# Antibody Fv substitutions at the interface with a Virgibacillus response regulator

The target is a response regulator from an unclassified Virgibacillus, possibly a single domain of it: MQKKILVVDDQAGIRLLLTDLFTSKGYHVTTATTGKEALDIINTNPFHLIIVDYRLPIFNGTEILDQLHQNEREIPAFLMSGFEESIREEAAQYSQVKAVLTKPFDVEEMVELVKSVIG

The starting Fv, with heavy (H:) and light (L:) chains each numbered sequentially: VH: DVQLVESGGGLVQPGGSRKLSCAASGFTVSDYRMHWVRQAPEMGLEWVAYIHGEGGFSYYGDTVKGRFTISRDNPKNTLFLQMTSLRSEDTAMYYCARFTFISDENNYGKSYWGQGTSVTVSS VL: NIMLTQSPSSLAVSAGERVTMSCKSTQSLLNEVFDINVLAWYQQKPGQSPKLLIYWGSKRASGVPDRFTGSGSGTDFTLTINSVQPEDLAVYYCHQFFKQSTFGGGTKLEIK

A model of the two together, with the target as the first chain:
């Protein structure tokens, strides 16, 4: 069964990079540019992992996690940030957050983290 | 410089309604998760509701779900709690708060509470 | 919902004495991914709003004297006041925000 990843980031370069990376590793990748778009996609599609930027326009990444928690749809998540230490304590409140990823990414490390969470 | 000031409390009959306000200064309310917490006379603290930052999704404690609504007015930097179908057990001091679980380094190890506004539900 | 049980419900001590109080959770408050306990302690003096003392189980909040110490992990937490001062007269609450915010019932500290 092909594992499915949702990537949520308003930067096209990040979406392209992660799509190319994880597709090349055999994952199915879907992207969204906003939190609203991401929630709409999740409501109609299953995912094994969500990789979401902490600072999205209008709709920050933790609001997605709150919505998933309230609807009992907790999916493993990675939060992306340029300021890892500043969001680590907030991320700890969400049991579905399995890592905080610091931009710019170490692509080898990211691939290993994804494998460790979803195979 | 962070300050939270509650208002709108008072005496209300059972079944009545009341809207509480929380005026914030020193920060932008839509950047943070904002909470209402209440304390019945000589009782402990009870979390009532919170509203998440920019998206404005709201969450409620079981004892108030369906009767209370948390909201905000971003241009006025003001948080609200609309209470309906009030009961005697809703009698409490109501606080608005911003808790320490935050994402910026200037707010580590801090929480902010207003002075509270009192609501009494009595016939 | 996660329930928090505080004990004792009240105690009275002389100034200078050491005080411990307990907070027990029905579920673990430890986020094992980040090694963080999502638990805080608050002080509420008579007629005042609550004030943060301890966050993440053991970290002292800004401006809090070092006589206040939080310890414990998972389901069992302790607040210790080493050498109680007269101004420590208050009710102390534990608070979790790991899953929907809840507070303990409080521990009332009186100084004799």
């Amino acid at each position: 069964m092909q594992k499915k990843i949702l990537v949520v980031d308003d930067q096209a370069g990040i979406r392209l990079l992660l799509t190319d990376l994880f597709t090349s590793k055999g994952y199915h990748v879907t992207t969204a540019t906003t939190g609203k778009e991401a929630l709409d996609i999740i409501n109609t599609n299953p995912f094994h992992l969500i990789i979401v930027d902490y600072r999205l326009p209008i709709f920050n990444g933790t609001e997605i996690l709150d919505q998933l928690h309230q609807n009992e749809r907790e999916i493993p998540a990675f939060l992306m940030s340029g300021f890892e230490e500043s969001i680590r304590e907030e991320a700890a409140q969400y049991s579905q957050v399995k890592a905080v990823l610091t931009k710019p990414f170490d692509v080898e490390e990211m691939v290993e983290l994804v494998k460790s969470v979803i195979g | 410089d962070v300050q939270l000031v509650e208002s709108g409390g008072g005496l209300v009959q059972p079944g009545g309604s009341r809207k509480l306000s929380c005026a914030a200064s020193g920060f932008t309310v839509s950047d943070y998760r904002m909470h209402w917490v209440r304390q019945a006379p000589e009782m402990g603290l009870e979390w009532v509701a919170y509203i998440h930052g920019e998206g404005g999704f709201s969450y409620y404690g079981d004892t108030v779900k369906g009767r209370f609504t948390i909201s905000r007015d971003n241009p006025k930097n003001t948080l609200f709690l609309q209470m309906t179908s009030l009961r005697s057990e809703d009698t409490a001091m109501y606080y608005c708060a911003r808790f320490t679980f935050i994402s910026d380094e200037n707010n580590y190890g801090k929480s902010y509470w207003g002075q509270g506004t009192s609501v009494t539900v009595s016939s | 919902n996660i329930m928090l049980t505080q004990s004792p419900s009240s105690l009275a001590v002389s100034a200078g004495e050491r005080v411990t109080m307990s907070c027990k959770s029905t579920q673990s408050l430890l986020n094992e991914v980040f090694d963080i306990n999502v638990l805080a302690w608050y002080q509420q003096k008579p007629g005042q709003s609550p004030k943060l003392l301890i966050y993440w189980g053991s970290k002292r909040a800004s401006g809090v004297p070092d006589r206040f110490t939080g310890s414990g992990s998972g389901t069992d937490f302790t607040l210790t006041i080493n050498s109680v001062q007269p101004e420590d007269l208050a009710v102390y609450y534990c608070h979790q925000f790991f899953k929907q915010s809840t507070f303990g019932g409080g521990t009332k500290l009186e100084i004799k």

All structures and binding outcomes here are computational predictions, and none has been measured.

## The CDR-H2 edge

In round 1, H:Y59N renders the binder no more or less sticky in the prediction. H:Tyr59 packs against Asp66 and Gln70 and hydrogen-bonds to Gln67, all on one target helix (unprefixed residues are the target's). The shorter asparagine makes no lasting contact, so those interactions appear dispensable. The starting design remains the running best.

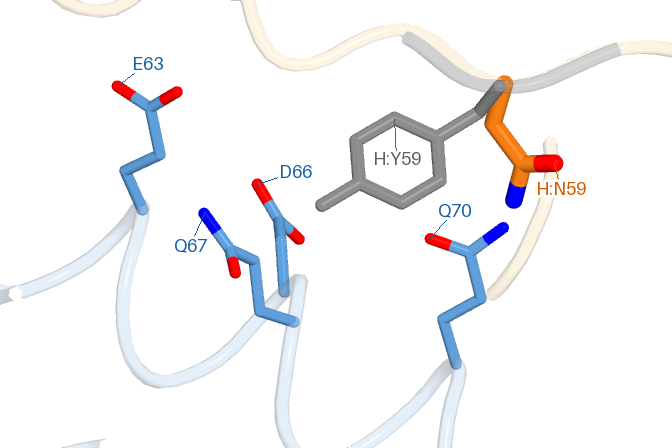
H:Y59N near Glu63, Asp66, Gln67 and Gln70, with the old side chain gray, the new one orange and target residues blue. These views use one predicted model apiece and draw its polar contacts as dashes; the text follows the consensus of the predictions, so the two can differ.

Relative to the running best, H:G56R in round 2 is predicted to disfavor complex formation. H:Gly56 only grazes Glu63, and the arginine variant cannot be placed reliably. Despite the nearby acid, the loop may need glycine's small size or backbone freedom. The substitution is dropped.

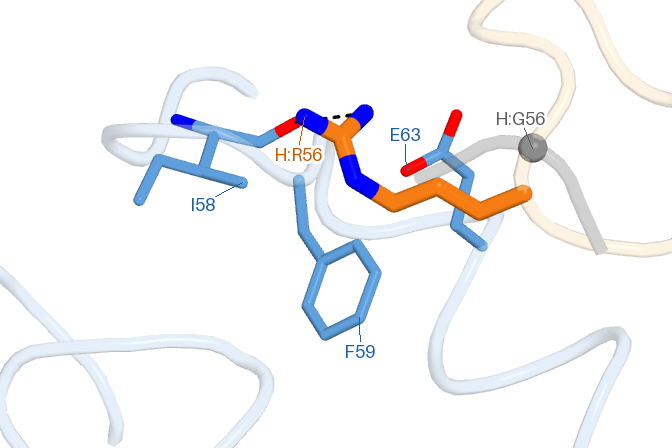
H:G56R with target Ile58, Phe59 and Glu63.

## Light-chain loops and the aromatic contacts

Introducing L:K99Q in round 3 is predicted to raise binding. In CDR-L3, L:Lys99 packs only on His69. Glutamine keeps that contact, adds packing on Tyr94, and hydrogen-bonds to Gln96 and the Ser95 backbone, while its main chain bonds to that of Gln93. A neutral amide, both donor and acceptor, probably suits this polar loop better than lysine. H:His52 loses its packing on Asp66, but the variant becomes the running best.

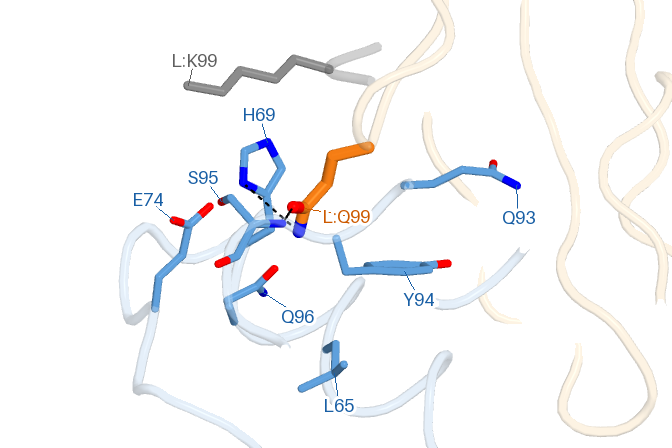
L:K99Q with target His69, Gln93, Tyr94, Ser95 and Gln96.

In round 4, L:F34Y gives a predicted loss of affinity. L:Phe34 of CDR-L1 packs on Arg88, Ala91, Ala92, Val97 and Val100 and makes a backbone hydrogen bond to Arg88. Tyrosine loses that bond and both valines, suggesting that a hydroxyl fits this largely nonpolar patch poorly. Phenylalanine stays.

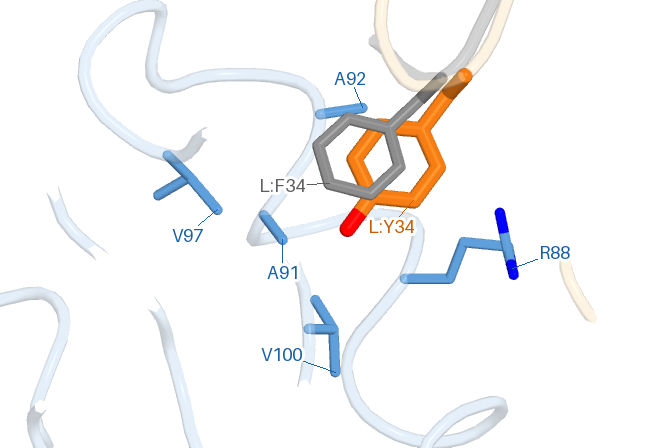
L:F34Y with target Arg88, Ala91, Ala92, Val97 and Val100.

In round 5, H:F57Y is likely a wash for predicted binding. The CDR-H2 ring still rests on Phe59 and Gln67 but leaves Glu63, while H:His52 regains its packing on Asp66. This more polar surface seems to tolerate a hydroxyl without rewarding it, and the running best is unchanged.

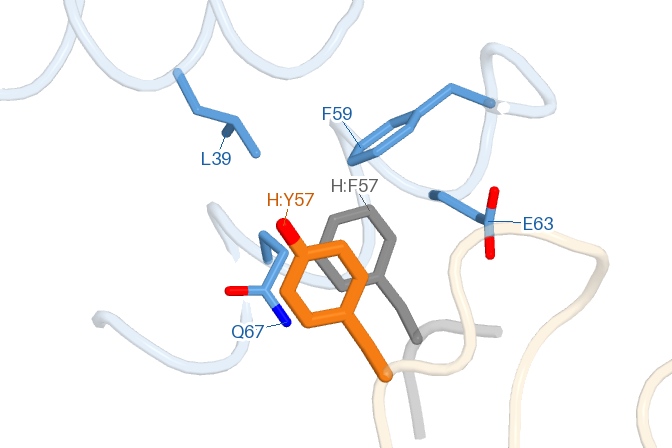
H:F57Y with target Leu39, Phe59, Glu63 and Gln67.

In round 6, L:F97S would make predicted binding much weaker. L:Phe97 of CDR-L3 packs on Gln93, and with serine the complex has no dependable pose. That contact alone hardly explains so large an effect; the ring may also support neighboring loops. It is retained.

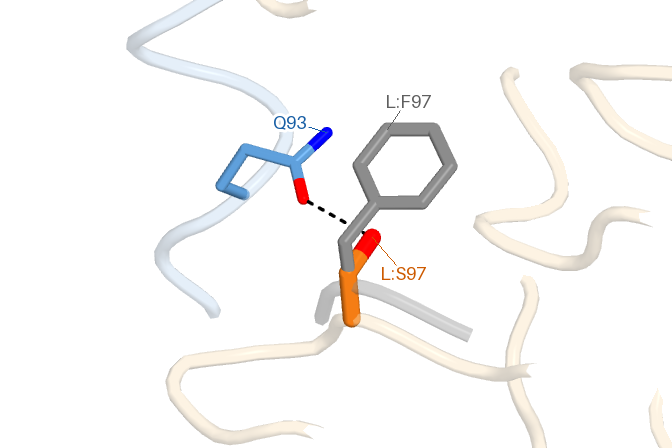
L:F97S with target Gln93.

## CDR-H3 and CDR-L1

In round 7, H:F101Q leaves the binder less sticky in the model. H:Phe101 of CDR-H3 merely brushes Glu90, and glutamine holds no persistent contact, although H:Tyr59 gains a hydrogen bond to the Asp66 backbone. These contacts do not account for the decline, which may reflect a role in shaping the loop. The substitution is discarded.

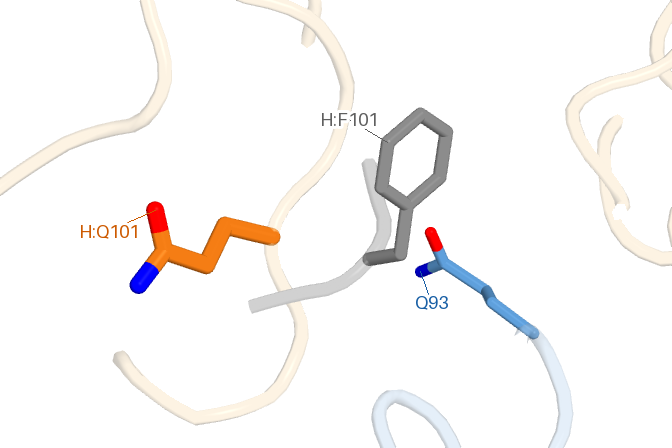
H:F101Q with target Gln93.

In round 8, L:N31F is predicted to strongly disfavor complex formation relative to the running best. L:Asn31 of CDR-L1 packs on Ala92 and hydrogen-bonds to its backbone near the end of a target helix. Phenylalanine cannot form that bond and may crowd the site, though the variant's pose is too uncertain to confirm this. Asparagine stays.

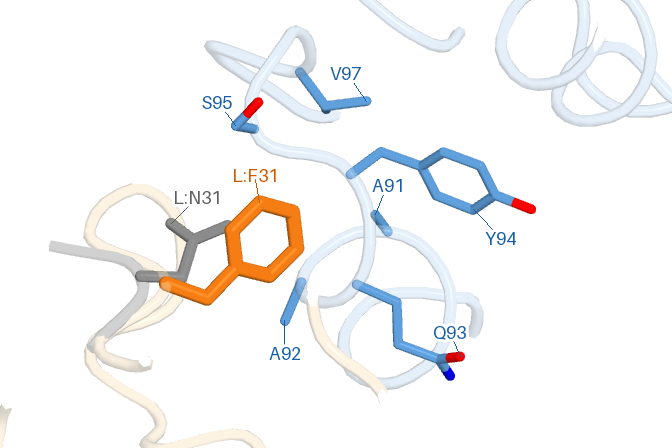
L:N31F laid onto the earlier design's pose, with target Ala91, Ala92, Gln93, Tyr94, Ser95 and Val97.

Introducing L:F34W in round 9 is expected to lower binding. Tryptophan keeps the packing on Arg88, Ala91, Ala92 and Val100 and reaches Ala99, but like tyrosine it loses Val97 and the backbone bond to Arg88. Elsewhere, H:His52 trades its Thr62 bond for packing on Asp66, and H:Ser103 bonds to Glu89. Both larger rings seem to fit less well than phenylalanine, which is kept.

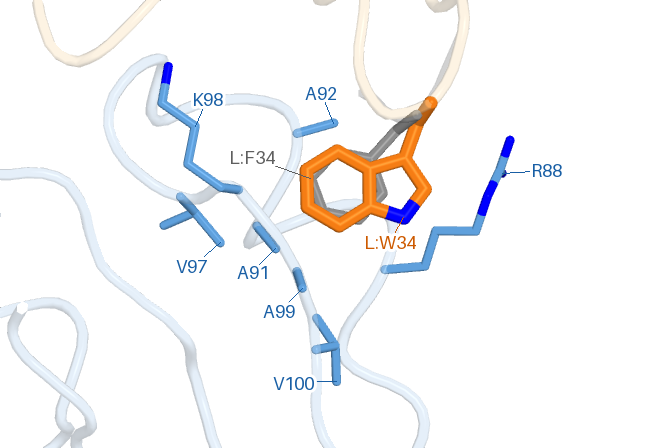
L:F34W with target Arg88, Ala91, Ala92, Val97, Ala99 and Val100.

## CDR-H2 and the acidic patch

In round 10, H:H52R yields a predicted affinity gain. H:His52 hydrogen-bonds to Thr62, Glu63 and Asp66. Arginine forms salt bridges with Glu63, Asp66 and Glu90 and hydrogen bonds with Asn60, Thr62 and Tyr94, while H:Tyr59 gains a bond to His69. Its length and positive charge plausibly let it link acids on two target helices. The substitution joins L:K99Q in the running best.

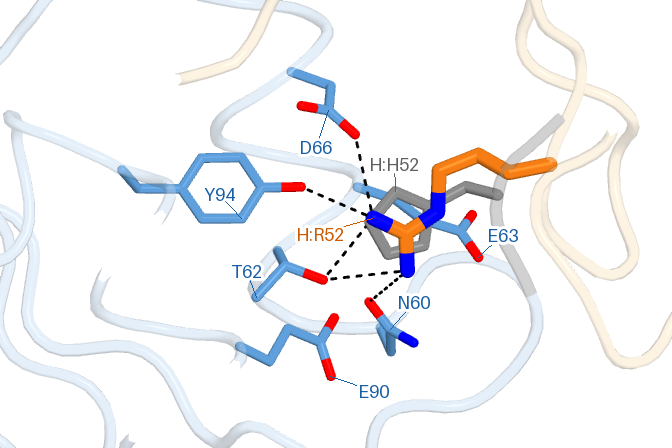
H:H52R with target Asn60, Thr62, Glu63, Asp66, Glu90 and Tyr94.

In round 11, H:E54L is likely neutral for predicted affinity. H:Glu54 only skims Ile58 and Glu63, and leucine only Ile58. H:Arg33 gains a salt bridge with Glu90 and H:Tyr59 shifts from His69 to Asp66, while H:Ser58 loses its backbone bond to Gln70. The position appears too peripheral to reward a hydrophobic side chain, and glutamate remains.

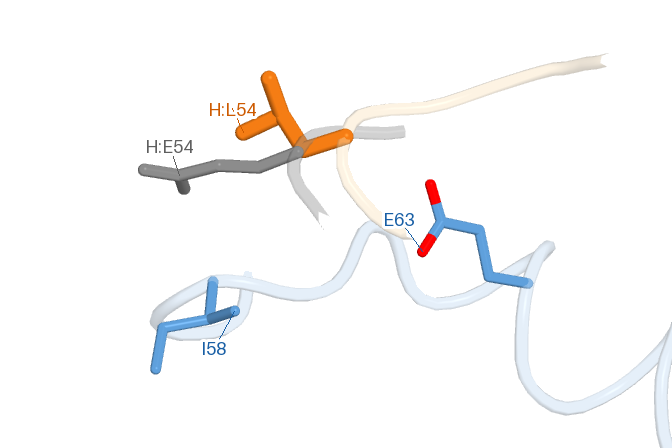
H:E54L with target Ile58 and Glu63.

## Around the helix bearing Glu89 and Ala92

In round 12, L:I36L would make predicted binding stronger. In CDR-L1, L:Ile36 packs on Glu89 and Ala92, whereas leucine packs on Arg88 and Ala92. L:Trp56 also reaches Ala92, although H:Arg52 loses its Glu63 salt bridge. Moving the side-chain branch outward may improve the fit against the helix. This variant is the new running best.

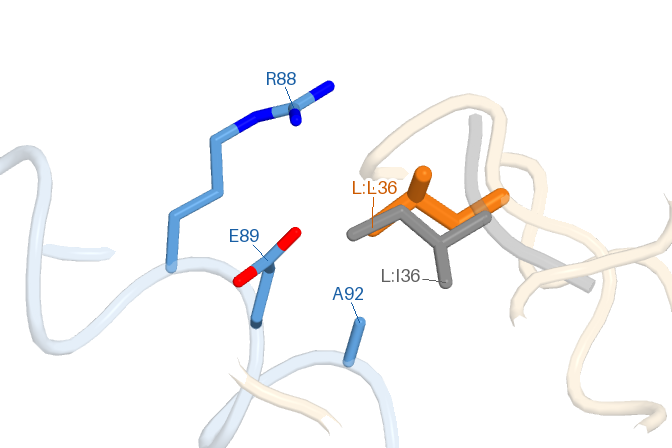
L:I36L with target Arg88, Glu89 and Ala92.

In round 13, L:W56R renders the binder far less sticky in the prediction. L:Trp56 of CDR-L2 hydrogen-bonds to Glu89 and packs on Glu89, Ala92 and Gln93. Arginine forms a salt bridge with Glu89 but leaves the other two. Across the interface, H:Phe57 slips from Asp66 and Gln70 toward Phe59, and H:Ser58 loses Gln70. The charge pair apparently cannot replace a broad ring, so tryptophan stays.

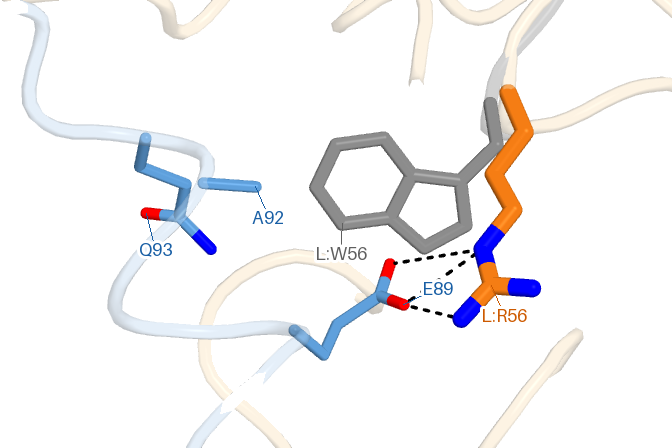
L:W56R with target Glu89, Ala92 and Gln93.

In round 14, H:R33K + H:T100D + H:I102K + L:N31Q is predicted to favor complex formation over the running best. In CDR-H1, H:Lys33 gives up arginine's Asp66 salt bridge and Tyr94 hydrogen bond and only grazes Gln93 and Tyr94. In CDR-H3, neither threonine nor aspartate at H:100 holds a contact, and H:Lys102, like isoleucine, makes only glancing contact near Glu89. L:Gln31 still packs on Ala92 but moves its hydrogen bonding to the backbones of Tyr94 and Val97, keeping the polar character that phenylalanine lacks.

Elsewhere, H:Arg52 recovers its Glu63 salt bridge, H:Glu54 bonds to Asn60 and H:Ser103 packs on Glu89. Packing is lost between L:Phe34 and Val97, L:Leu36 and Ala92, and L:Trp56 and Gln93. All four substitutions are carried forward, and none can be credited individually.

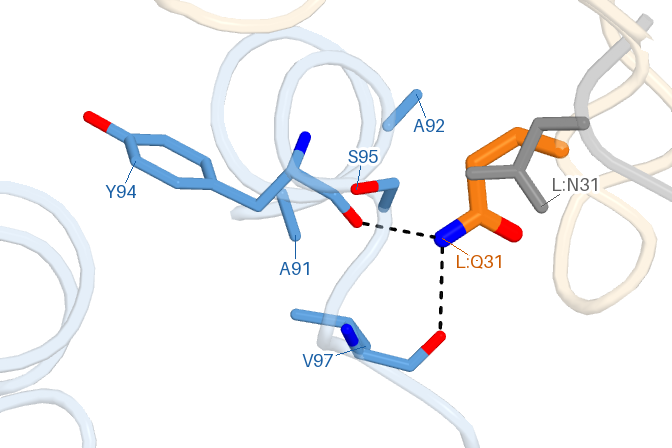
L:N31Q with target Ala91, Ala92, Tyr94, Ser95 and Val97.

Introducing L:W56A in round 15 is expected to lower binding. L:Trp56 now packs only on Ala92, and alanine makes no stable contact. H:Tyr59 also loses its His69 bond, and H:Ser103 its packing on Glu89. Together with the arginine result, this suggests that the ring helps seat the Fv. The substitution is not kept.

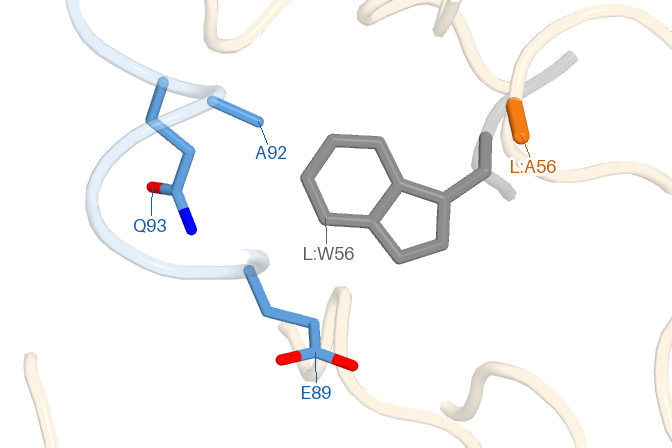
L:W56A with target Glu89, Ala92 and Gln93.

## The whole interface

The best design is that of round 14, carrying H:R33K + H:H52R + H:T100D + H:I102K + L:N31Q + L:I36L + L:K99Q. Its interface is confidently modelled, and its predicted binding is far better than that of the start.

Its sequence is: VH: DVQLVESGGGLVQPGGSRKLSCAASGFTVSDYKMHWVRQAPEMGLEWVAYIRGEGGFSYYGDTVKGRFTISRDNPKNTLFLQMTSLRSEDTAMYYCARFDFKSDENNYGKSYWGQGTSVTVSS VL: NIMLTQSPSSLAVSAGERVTMSCKSTQSLLQEVFDLNVLAWYQQKPGQSPKLLIYWGSKRASGVPDRFTGSGSGTDFTLTINSVQPEDLAVYYCHQFFQQSTFGGGTKLEIK

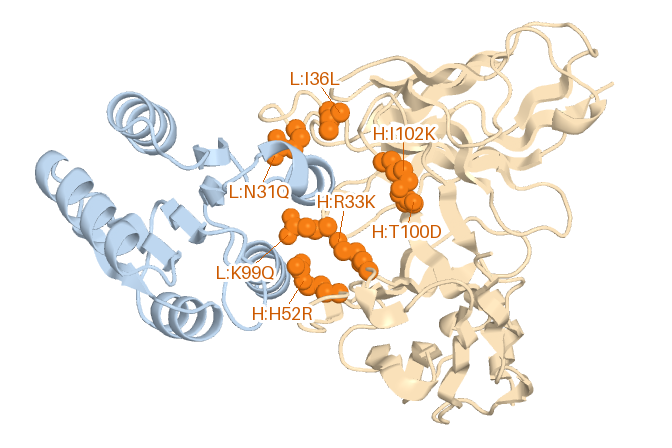
The whole final complex, with the target pale blue, the binder pale orange and side chains that differ from the start as orange spheres.

The predictions favor a long cation at H:52 to engage Glu63, Asp66 and Glu90. Along the target loop from Tyr94 to Val97, they favor neutral hydrogen-bonding side chains: glutamine at L:99 and an amide at L:31. The stretch from Arg88 to Gln93, with nearby Val100, calls for well-fitted nonpolar packing from L:Phe34, L:Leu36, L:Trp56 and L:Phe97. H:54, H:57 and H:59 tolerate the substitutions tried without a predicted gain.

The predictions argue against larger rings at L:34, a bulky aromatic at L:31, and removing the rings at L:56, L:97 or H:101. They also disfavor adding arginine merely because an acid is close: it helps at H:52, where it joins a network of polar partners, but not in place of H:Gly56 or L:Trp56.